Q: The target is a tetratricopeptide repeat-containing protein from Microbacteriaceae, and the sequence shown may be only one of its domains. Every structure and every verdict on binding discussed here is calculated, not measured in a laboratory.

Target sequence: MLLRLLGRLDEAYEVANEAVRQARFTGDREQLLGARIRRAQVLQYQGKTDEAVVELTGCVDEARGREWTGLEAFAVQSRGKVHFDAGDYENALADMTAAVFLREKLGASPAEIQAALTAVAVVQSALEAQRASAWAPGSGSGSESRSEPNDEGGGDHA

Starting binder, a 70-residue minibinder: MEEEIEKEIIKIIKKGIKILSEGDNDEDLLPDLYEKLIELNEKGNEEIRKIIPIFFFGLMDVQEEKRLKK

The two are predicted to dock like this:
């Protein structure tokens, strides 16, 4: 976290990668999966979106197969953030919604559940704005809004 | 006025980070902070709605890091 705040992303990656190597050496598979998820977050901040999605999808699949529901929720939520940064709000919404389900299944704290619900709301807001912008004729600013037919922004299925 | 909403966002995030760094007793306050962020996101203009996700996802990361350390 701190190294990313300093904008030293290559050093943040080296730290994350060392954590993965150390966890692999100890043989603690759960610690290893957590370290891989955190390394993928650094890939996201480096702008390596496709690599982050691939890594996190592998993490989701392994956590699910091992029934590590907490790590599955962490990996799915992290993948949703990568999709959000890439502007893929539909996939982001799917991942954030899945994270809510997983945290409810886990019996997570009210704070964890509310954070997951807030992520869904934030992504849904961005998706609705994206759909409204795609529908609009593109003549936008300065137009009389009361004559604008974009009231169907969220409801226009065609 | 957008400057006032921006200050409120920063205040919420600072409070959330303080709660997460100082202990478990105040985590019951986090849901209210997240709900307030949603309210500001809905009230804000386009610029505010671009800012909210950045700060919210940062706070969510801090909360998750605390959970994983336990």
């Amino acid at each position: 976290m701190l190294l990313r705040l300093l904008g030293r992303l290559d050093e943040a990656y080296e730290v994350a990668n060392e954590a993965v190597r150390q966890a692999r050496f100890t043989g603690d598979r759960e610690q290893l999966l957590g370290a891989r998820i955190r390394r993928a977050q650094v890939l996201q901040y480096q702008g390596k979106t496709d690599e982050a999605v691939v890594e996190l999808t592998g993490c989701v699949d392994e956590a699910r197969g091992r029934e590590w529901t907490g790590l599955e929720a962490f990996a799915v939520q992290s993948r949703g953030k990568v999709h959000f940064d890439a502007g893929d709000y539909e996939n982001a919404l799917a991942d954030m919604t899945a994270a809510v389900f997983l945290r409810e299944k886990l019996g997570a704290s009210p704070a964890e559940i509310q954070a997951a619900l807030t992520a869904v709301a934030v992504v849904q807001s961005a998706l609705e704005a994206q759909r409204a912008s795609a529908w609009a004729p593109g003549s936008g600013s300065g137009s009389e809004s009361r004559s604008e037919p974009n009231d169907e922004g969220g409801g226009d299925h065609a | 006025m957008e400057e006032e909403i921006e200050k409120e966002i920063i205040k919420i995030i600072k409070k959330g980070i303080k709660i997460l760094s100082e202990g478990d007793n105040d985590e019951d306050l986090l849901p209210d902070l997240y709900e307030k962020l949603i309210e500001l996101n809905e009230k804000g203009n386009e610029e505010i709605r671009k800012i909210i996700p950045i700060f919210f996802f940062g706070l969510m990361d801090v909360q998750e890091e605390k959970r994983l350390k336990k």

The first mutation is p.Met60Leu, in the binder's helix 3. Met60 packs against the target's Gln77 and Lys81. What does leucine do there?

A: Predicted binding is weaker, so the starting design remains the running best. Leu60 still packs on the target's Gln77 but no longer on Lys81, and the binder's Gln63 loses its packing on the target's Ala111. A likely reason is that leucine's shorter side chain covers less of this surface.

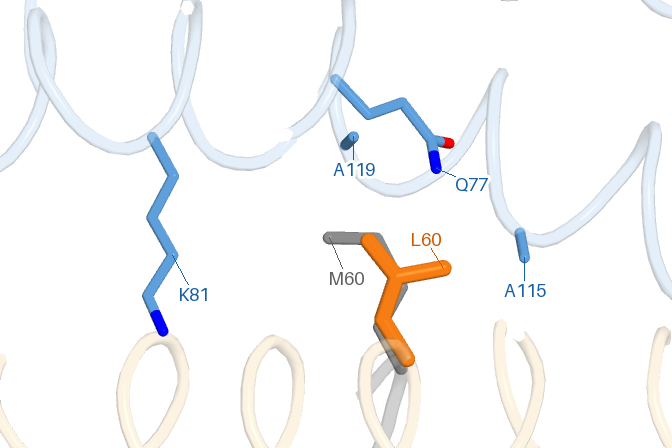
Close-up of p.Met60Leu, with the old side chain in gray, the new one in orange and the target's Gln77, Lys81, Ala115 and Ala119 in blue. The close-ups each come from a single predicted structure, whose polar contacts are dashed; the discussion ignores those that don't recur across predictions.

Q: Next is p.Phe57Lys, also in helix 3. Phe57 packs on the target's Lys81, Phe84, Met96 and Val122. How does a lysine fare?

A: It scores far below the running best and is not kept. The model finds no placement it trusts, so the new contacts can't be read. Presumably a charged side chain is a poor replacement for an aromatic ring among mostly apolar neighbors, with the target's own Lys81 adding repulsion.

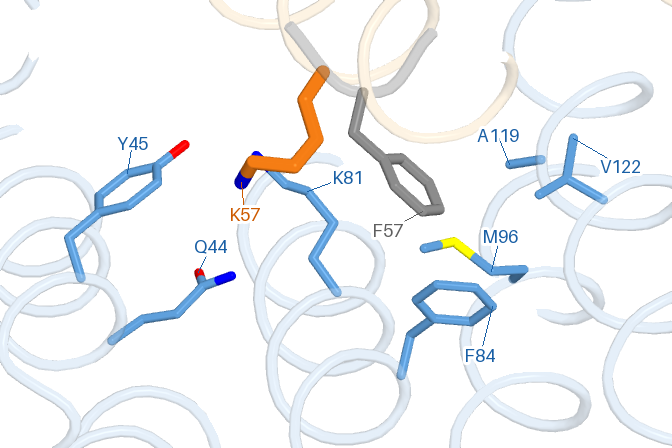
Close-up of p.Phe57Lys, laid onto the earlier design's pose, with the target's Gln44, Tyr45, Lys81, Phe84, Met96, Ala119 and Val122.

Q: Still in helix 3, p.Gln63Ile replaces a side chain that packs on the target's Ala111 and hydrogen-bonds to that residue's backbone. Can an apolar residue take over?

A: The mutation is predicted to be very harmful, and the running best is unchanged. No reliable pose emerges. Isoleucine could still offer packing but cannot make the side-chain hydrogen bond, which is probably part of the loss.

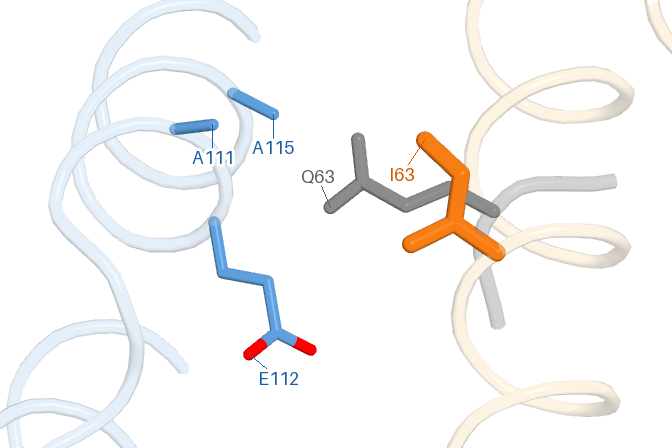
Close-up of p.Gln63Ile, with the target's Ala111, Glu112 and Ala115.

Q: Moving to helix 2, p.Glu35Lys reverses a charge. Glu35 makes only slight contact with the target's Gln114. Does the swap matter?

A: It is computed to be favorable: this variant scores above the starting design and becomes the running best. Lys35 now packs properly on the target's Gln114. The longer side chain may simply reach more of that residue.

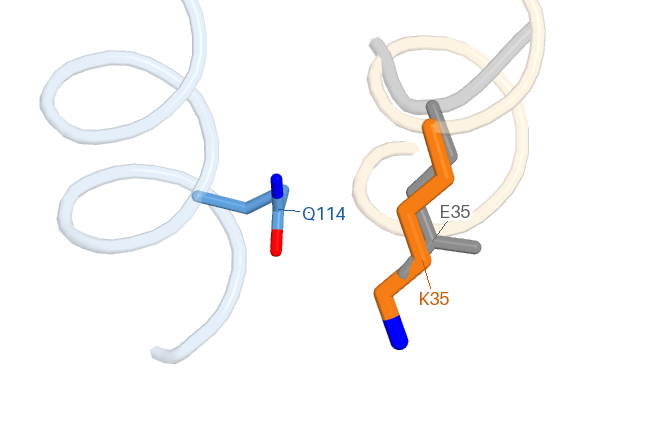
Close-up of p.Glu35Lys, with the target's Gln114.

Q: With Lys35 in place, p.Tyr34Phe alters its neighbor in helix 2. Tyr34 packs on the target's Gln114, Ala115 and Thr118, and the mutation removes only a hydroxyl group. What follows?

A: Predicted binding is much weaker, and Tyr34 stays. The model has no dependable placement for the variant. The hydroxyl seems to matter, but Tyr34 shows no side-chain hydrogen bond to the target beforehand, so the contacts don't explain why.

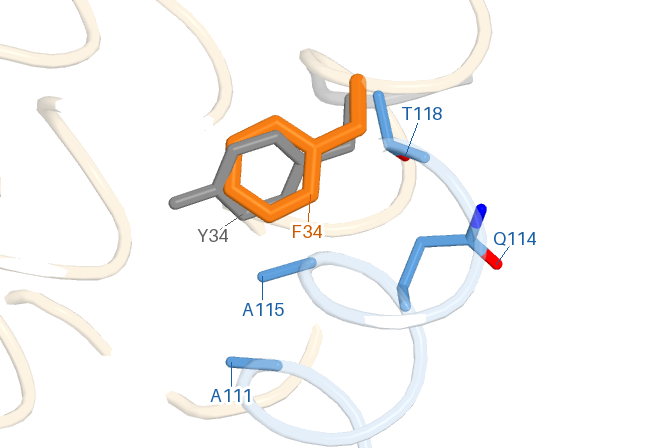
Close-up of p.Tyr34Phe, laid onto the earlier design's pose, with the target's Ala111, Gln114, Ala115 and Thr118.

Q: Now p.Arg49Lys, in helix 3. Arg49 lies at the margin, just grazing the target's Ser125. Is one positive charge as good as another?

A: Apparently so: the mutation is predicted to be harmless, with no real gain or loss, and it is not carried forward. Lys49 makes the same light contact with the target's Ser125. Keeping the positive charge may be what makes the swap neutral.

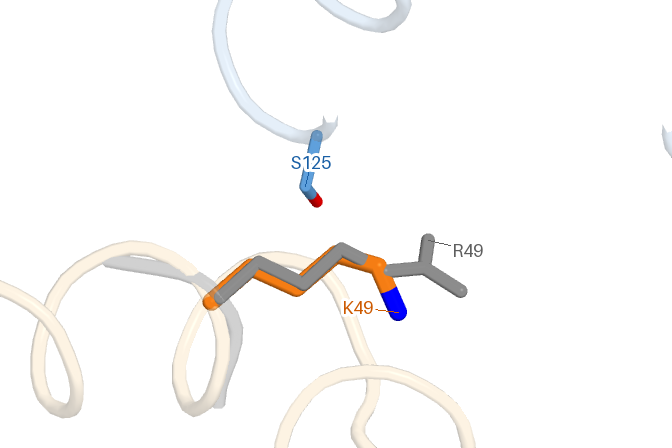
Close-up of p.Arg49Lys, with the target's Ser125.

Q: Back at position 60, p.Met60Gln puts a polar amide where Met60 packs on the target's Gln77 and Lys81. Is it any better suited than leucine?

A: No, this variant scores far below the running best, a heavier loss than leucine's, and Met60 stays. There is no trustworthy pose to inspect. Glutamine is similar in length but polar, which suggests that this spot needs apolar character as well as reach.

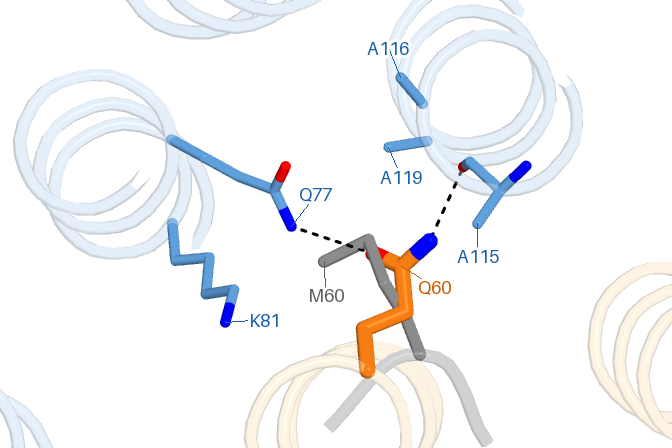
Close-up of p.Met60Gln, with the target's Gln77, Lys81, Ala115, Ala116 and Ala119.

Q: Arg49 returns in p.Arg49Met. The arginine's only contact is that light touch on the target's Ser125, and methionine brings length without charge. How much can it change?

A: A great deal: it is computed to be strongly unfavorable, and Arg49 is retained. The model can't settle the complex. Since lysine is tolerated here and methionine is not, the positive charge probably matters, though the faint contact with the target's Ser125 doesn't show how.

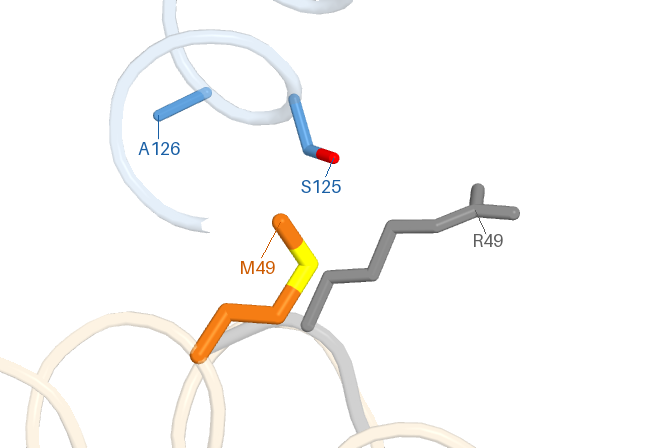
Close-up of p.Arg49Met, with the target's Ser125 and Ala126.

Q: At position 57, p.Phe57Trp tries a larger aromatic. In the running best, Phe57 packs on the target's Lys81, Phe84 and Met96. Does more ring surface help?

A: Predicted binding is weaker, so phenylalanine remains. Trp57 keeps all three contacts and adds the target's Ala119 and Val123, while the binder's Glu64 is no longer close to the like-charged Glu112 of the target. On paper that looks like an improvement, so the contacts don't account for the loss; tryptophan may be too bulky for the site.

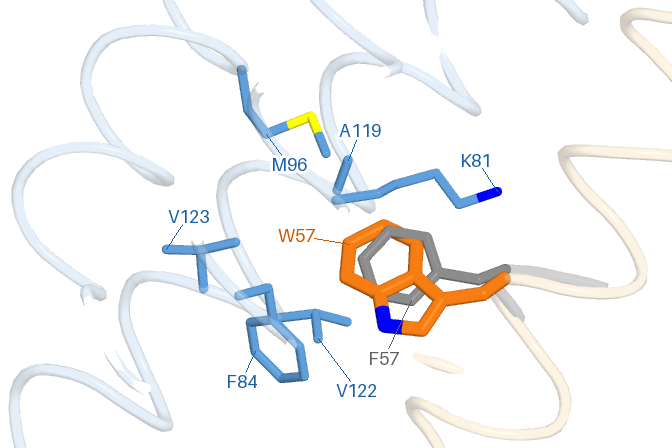
Close-up of p.Phe57Trp, with the target's Lys81, Phe84, Met96, Ala119, Val122 and Val123.

Q: In helix 2, p.Ile38Ser swaps a branched apolar side chain for a small polar one. Ile38 packs on the target's Thr118 and Ala121. What becomes of that patch?

A: The variant scores below the running best and is dropped. Ser38 makes only marginal contact with the same two target residues. Around it, the backbone of the binder's Tyr34 gains a hydrogen bond to the target's Thr118, but Tyr34 no longer packs on that residue, and Gln63 loses its hydrogen bond to the backbone of the target's Ala111. Lost apolar surface is the likely main cost.

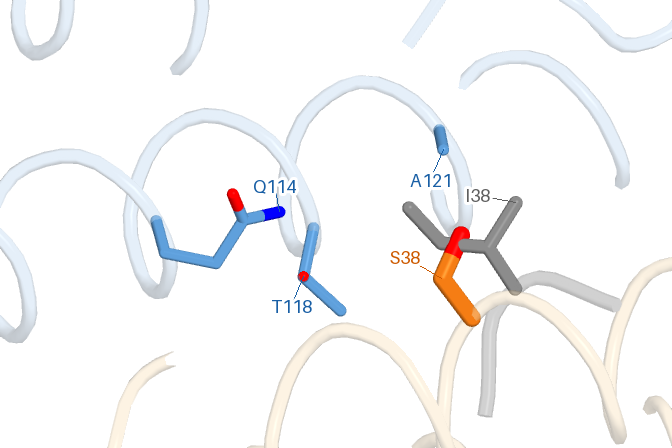
Close-up of p.Ile38Ser, with the target's Gln114, Thr118 and Ala121.

Q: Position 35 comes up again with p.Lys35Phe. Lys35 packs on the target's Gln114. Would an aromatic ring do the same job?

A: The mutation is predicted to be very harmful, and Lys35 stays. No convincing pose is found. A bulky, uncharged ring seems a poor match beside the target's polar Gln114, although the contacts alone don't explain so large a drop.

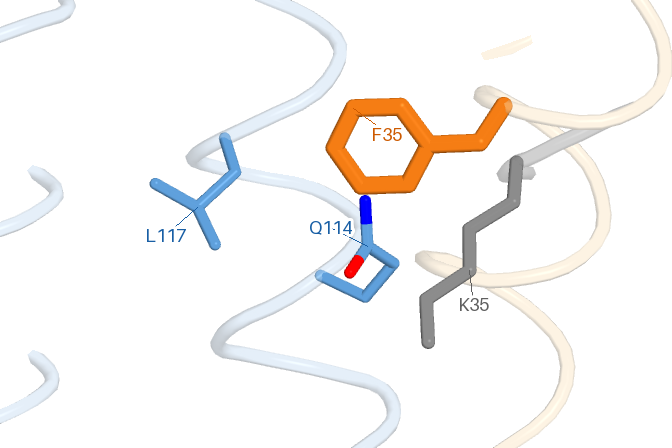
Close-up of p.Lys35Phe, laid onto the earlier design's pose, with the target's Gln114 and Leu117.

Q: Early in helix 2, p.Leu30Asn changes a residue whose one listed contact is packing on the target's Ala111. How much rests on it?

A: A lot, it seems: predicted binding is much weaker, and the running best keeps Leu30. The variant's pose is too uncertain to read. A polar amide is likely a poor partner for the apolar side chain of the target's Ala111.

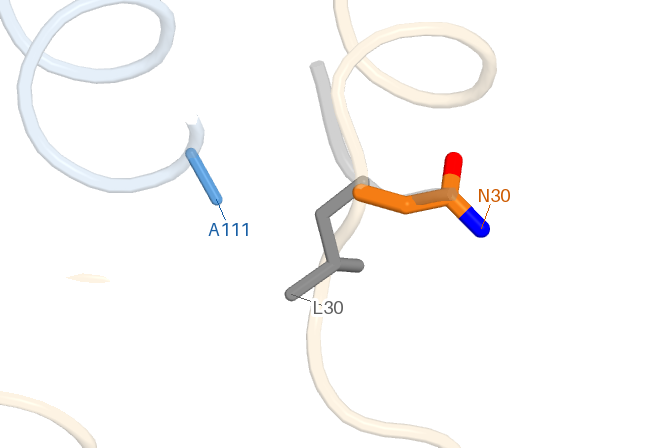
Close-up of p.Leu30Asn, with the target's Ala111.

Q: One more aromatic at position 57: p.Phe57Tyr adds just a hydroxyl to the ring that packs on the target's Lys81, Phe84 and Met96. Is that tolerated?

A: It is computed to be highly unfavorable, and Phe57 is kept. The model gives no firm placement. The added polar group probably sits badly among apolar neighbors, in line with the still more polar lysine failing here too.

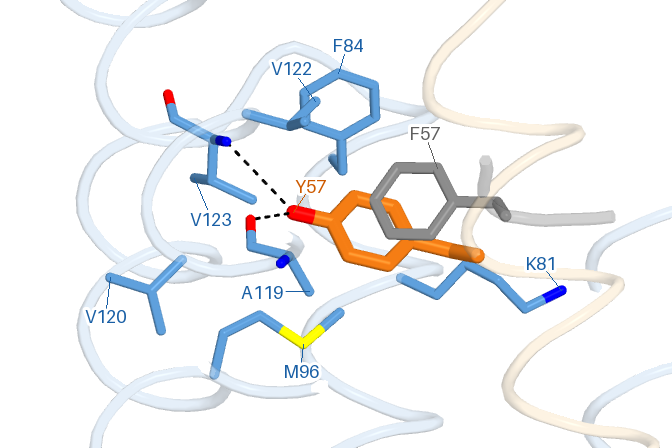
Close-up of p.Phe57Tyr, with the target's Lys81, Phe84, Met96, Ala119, Val120, Val122 and Val123.

Q: Next, p.Asp61Tyr in helix 3. Asp61 hydrogen-bonds to the target's Tyr45 and forms a salt bridge with its Lys81. What happens without them?

A: Surprisingly little: the variant scores level with the running best, which is left as it is. Tyr61 has no lasting contact with the target, so both polar interactions disappear at no predicted cost. They may contribute little overall, but the contacts don't say what compensates.

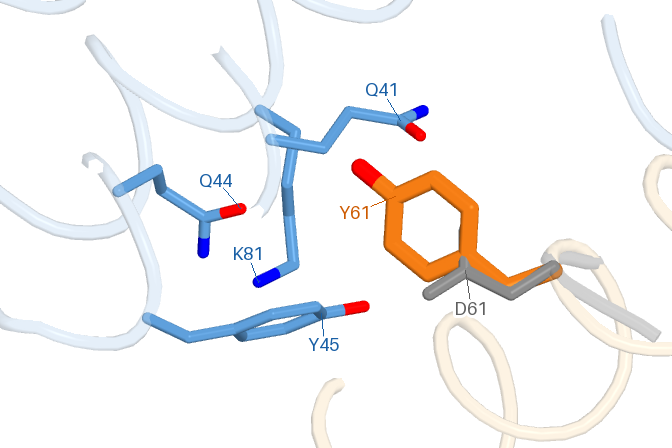
Close-up of p.Asp61Tyr, with the target's Gln41, Gln44, Tyr45 and Lys81.

Q: Near the end of the helix 2 contacts, p.Asn41Leu exchanges a polar residue for an apolar one. Asn41 hydrogen-bonds to the target's Ser125. Is that bond worth more than packing?

A: Here packing comes out ahead: the mutation is predicted to be helpful, and the running best now carries both Lys35 and Leu41. Leu41 packs on the target's Val122 and Ser125, the binder's Phe56 also gains packing on Val122, and Glu64 is no longer close to the target's Glu112. Added apolar contact around Val122 is the likeliest reason.

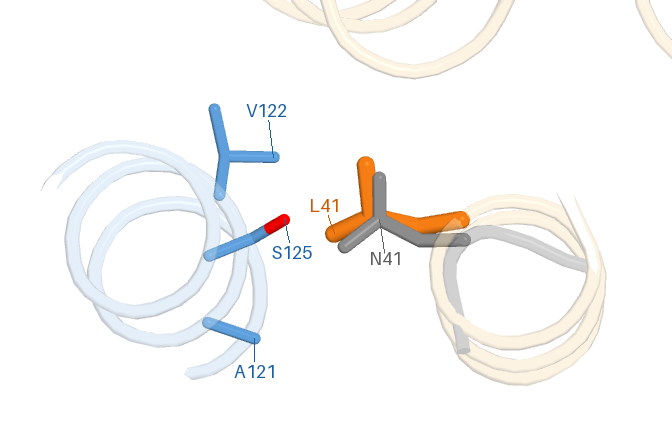
Close-up of p.Asn41Leu, with the target's Ala121, Val122 and Ser125.

Q: In that background, p.Pro31Ala trims a helix 2 residue that packs on the target's Pro110, Ala111 and Gln114. Does the smaller side chain suffice?

A: It does, without improving anything: predicted binding is about equal, and Pro31 stays. Ala31 keeps the target's Pro110 and Gln114 but loses Ala111, and Tyr34 stops packing on Thr118. Meanwhile the binder's Glu27 packs on the target's Ser109 and Pro110 and hydrogen-bonds to Ser109. These gains may offset the losses.

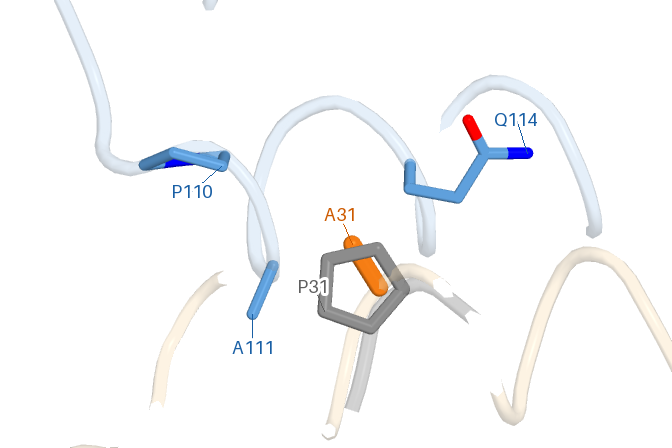
Close-up of p.Pro31Ala, with the target's Pro110, Ala111 and Gln114.

Q: Which design finishes as the overall best?

A: The one carrying p.Glu35Lys + p.Asn41Leu. Its predicted binding is far stronger than the starting design's, and its modelled interface is confident.

Final binder: MEEEIEKEIIKIIKKGIKILSEGDNDEDLLPDLYKKLIELLEKGNEEIRKIIPIFFFGLMDVQEEKRLKK

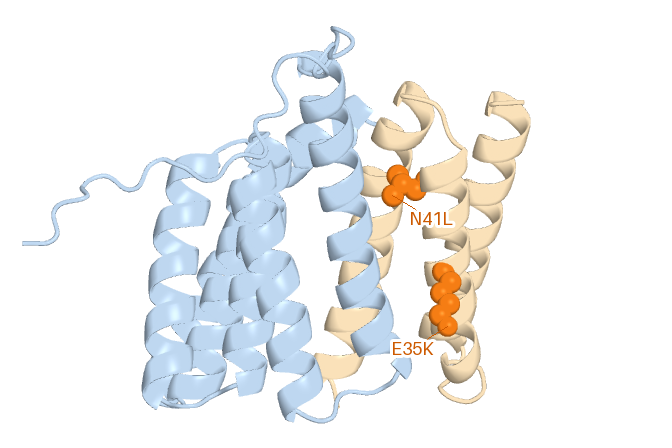
The whole final complex, target in pale blue and binder in pale orange, with the changed side chains Lys35 and Leu41 as orange spheres.

Q: What, then, does this target want from a binder?

A: The predictions favor an apolar core with a few well-placed polar groups. From helix 2, Leu30 and Ile38 should stay apolar against the target's Ala111, Thr118 and Ala121, and leucine at 41 is preferred to asparagine beside Val122. From helix 3, position 57 wants phenylalanine exactly: lysine, tyrosine and tryptophan all score lower. Position 60 wants methionine, long and apolar, over leucine or glutamine.

Polar groups matter at particular places. Gln63, which hydrogen-bonds to the backbone of the target's Ala111, should not become isoleucine, and Tyr34 should keep its hydroxyl, for reasons the contacts leave open. Position 49 accepts arginine or lysine but not methionine, so a positive charge looks important. At position 35, lysine is favored over glutamate and phenylalanine.

Other positions are more forgiving: Asp61 can lose its polar contacts and Pro31 can become alanine with little predicted change. The modelled salt bridges from the binder's Glu64, Glu65 and Arg67 to the target's Arg38, Arg103 and Glu112 look sensible, but no mutation tests them. The main things to avoid are polar side chains in the apolar patches, extra bulk at position 57, and the assumption that more contacts always mean stronger predicted binding.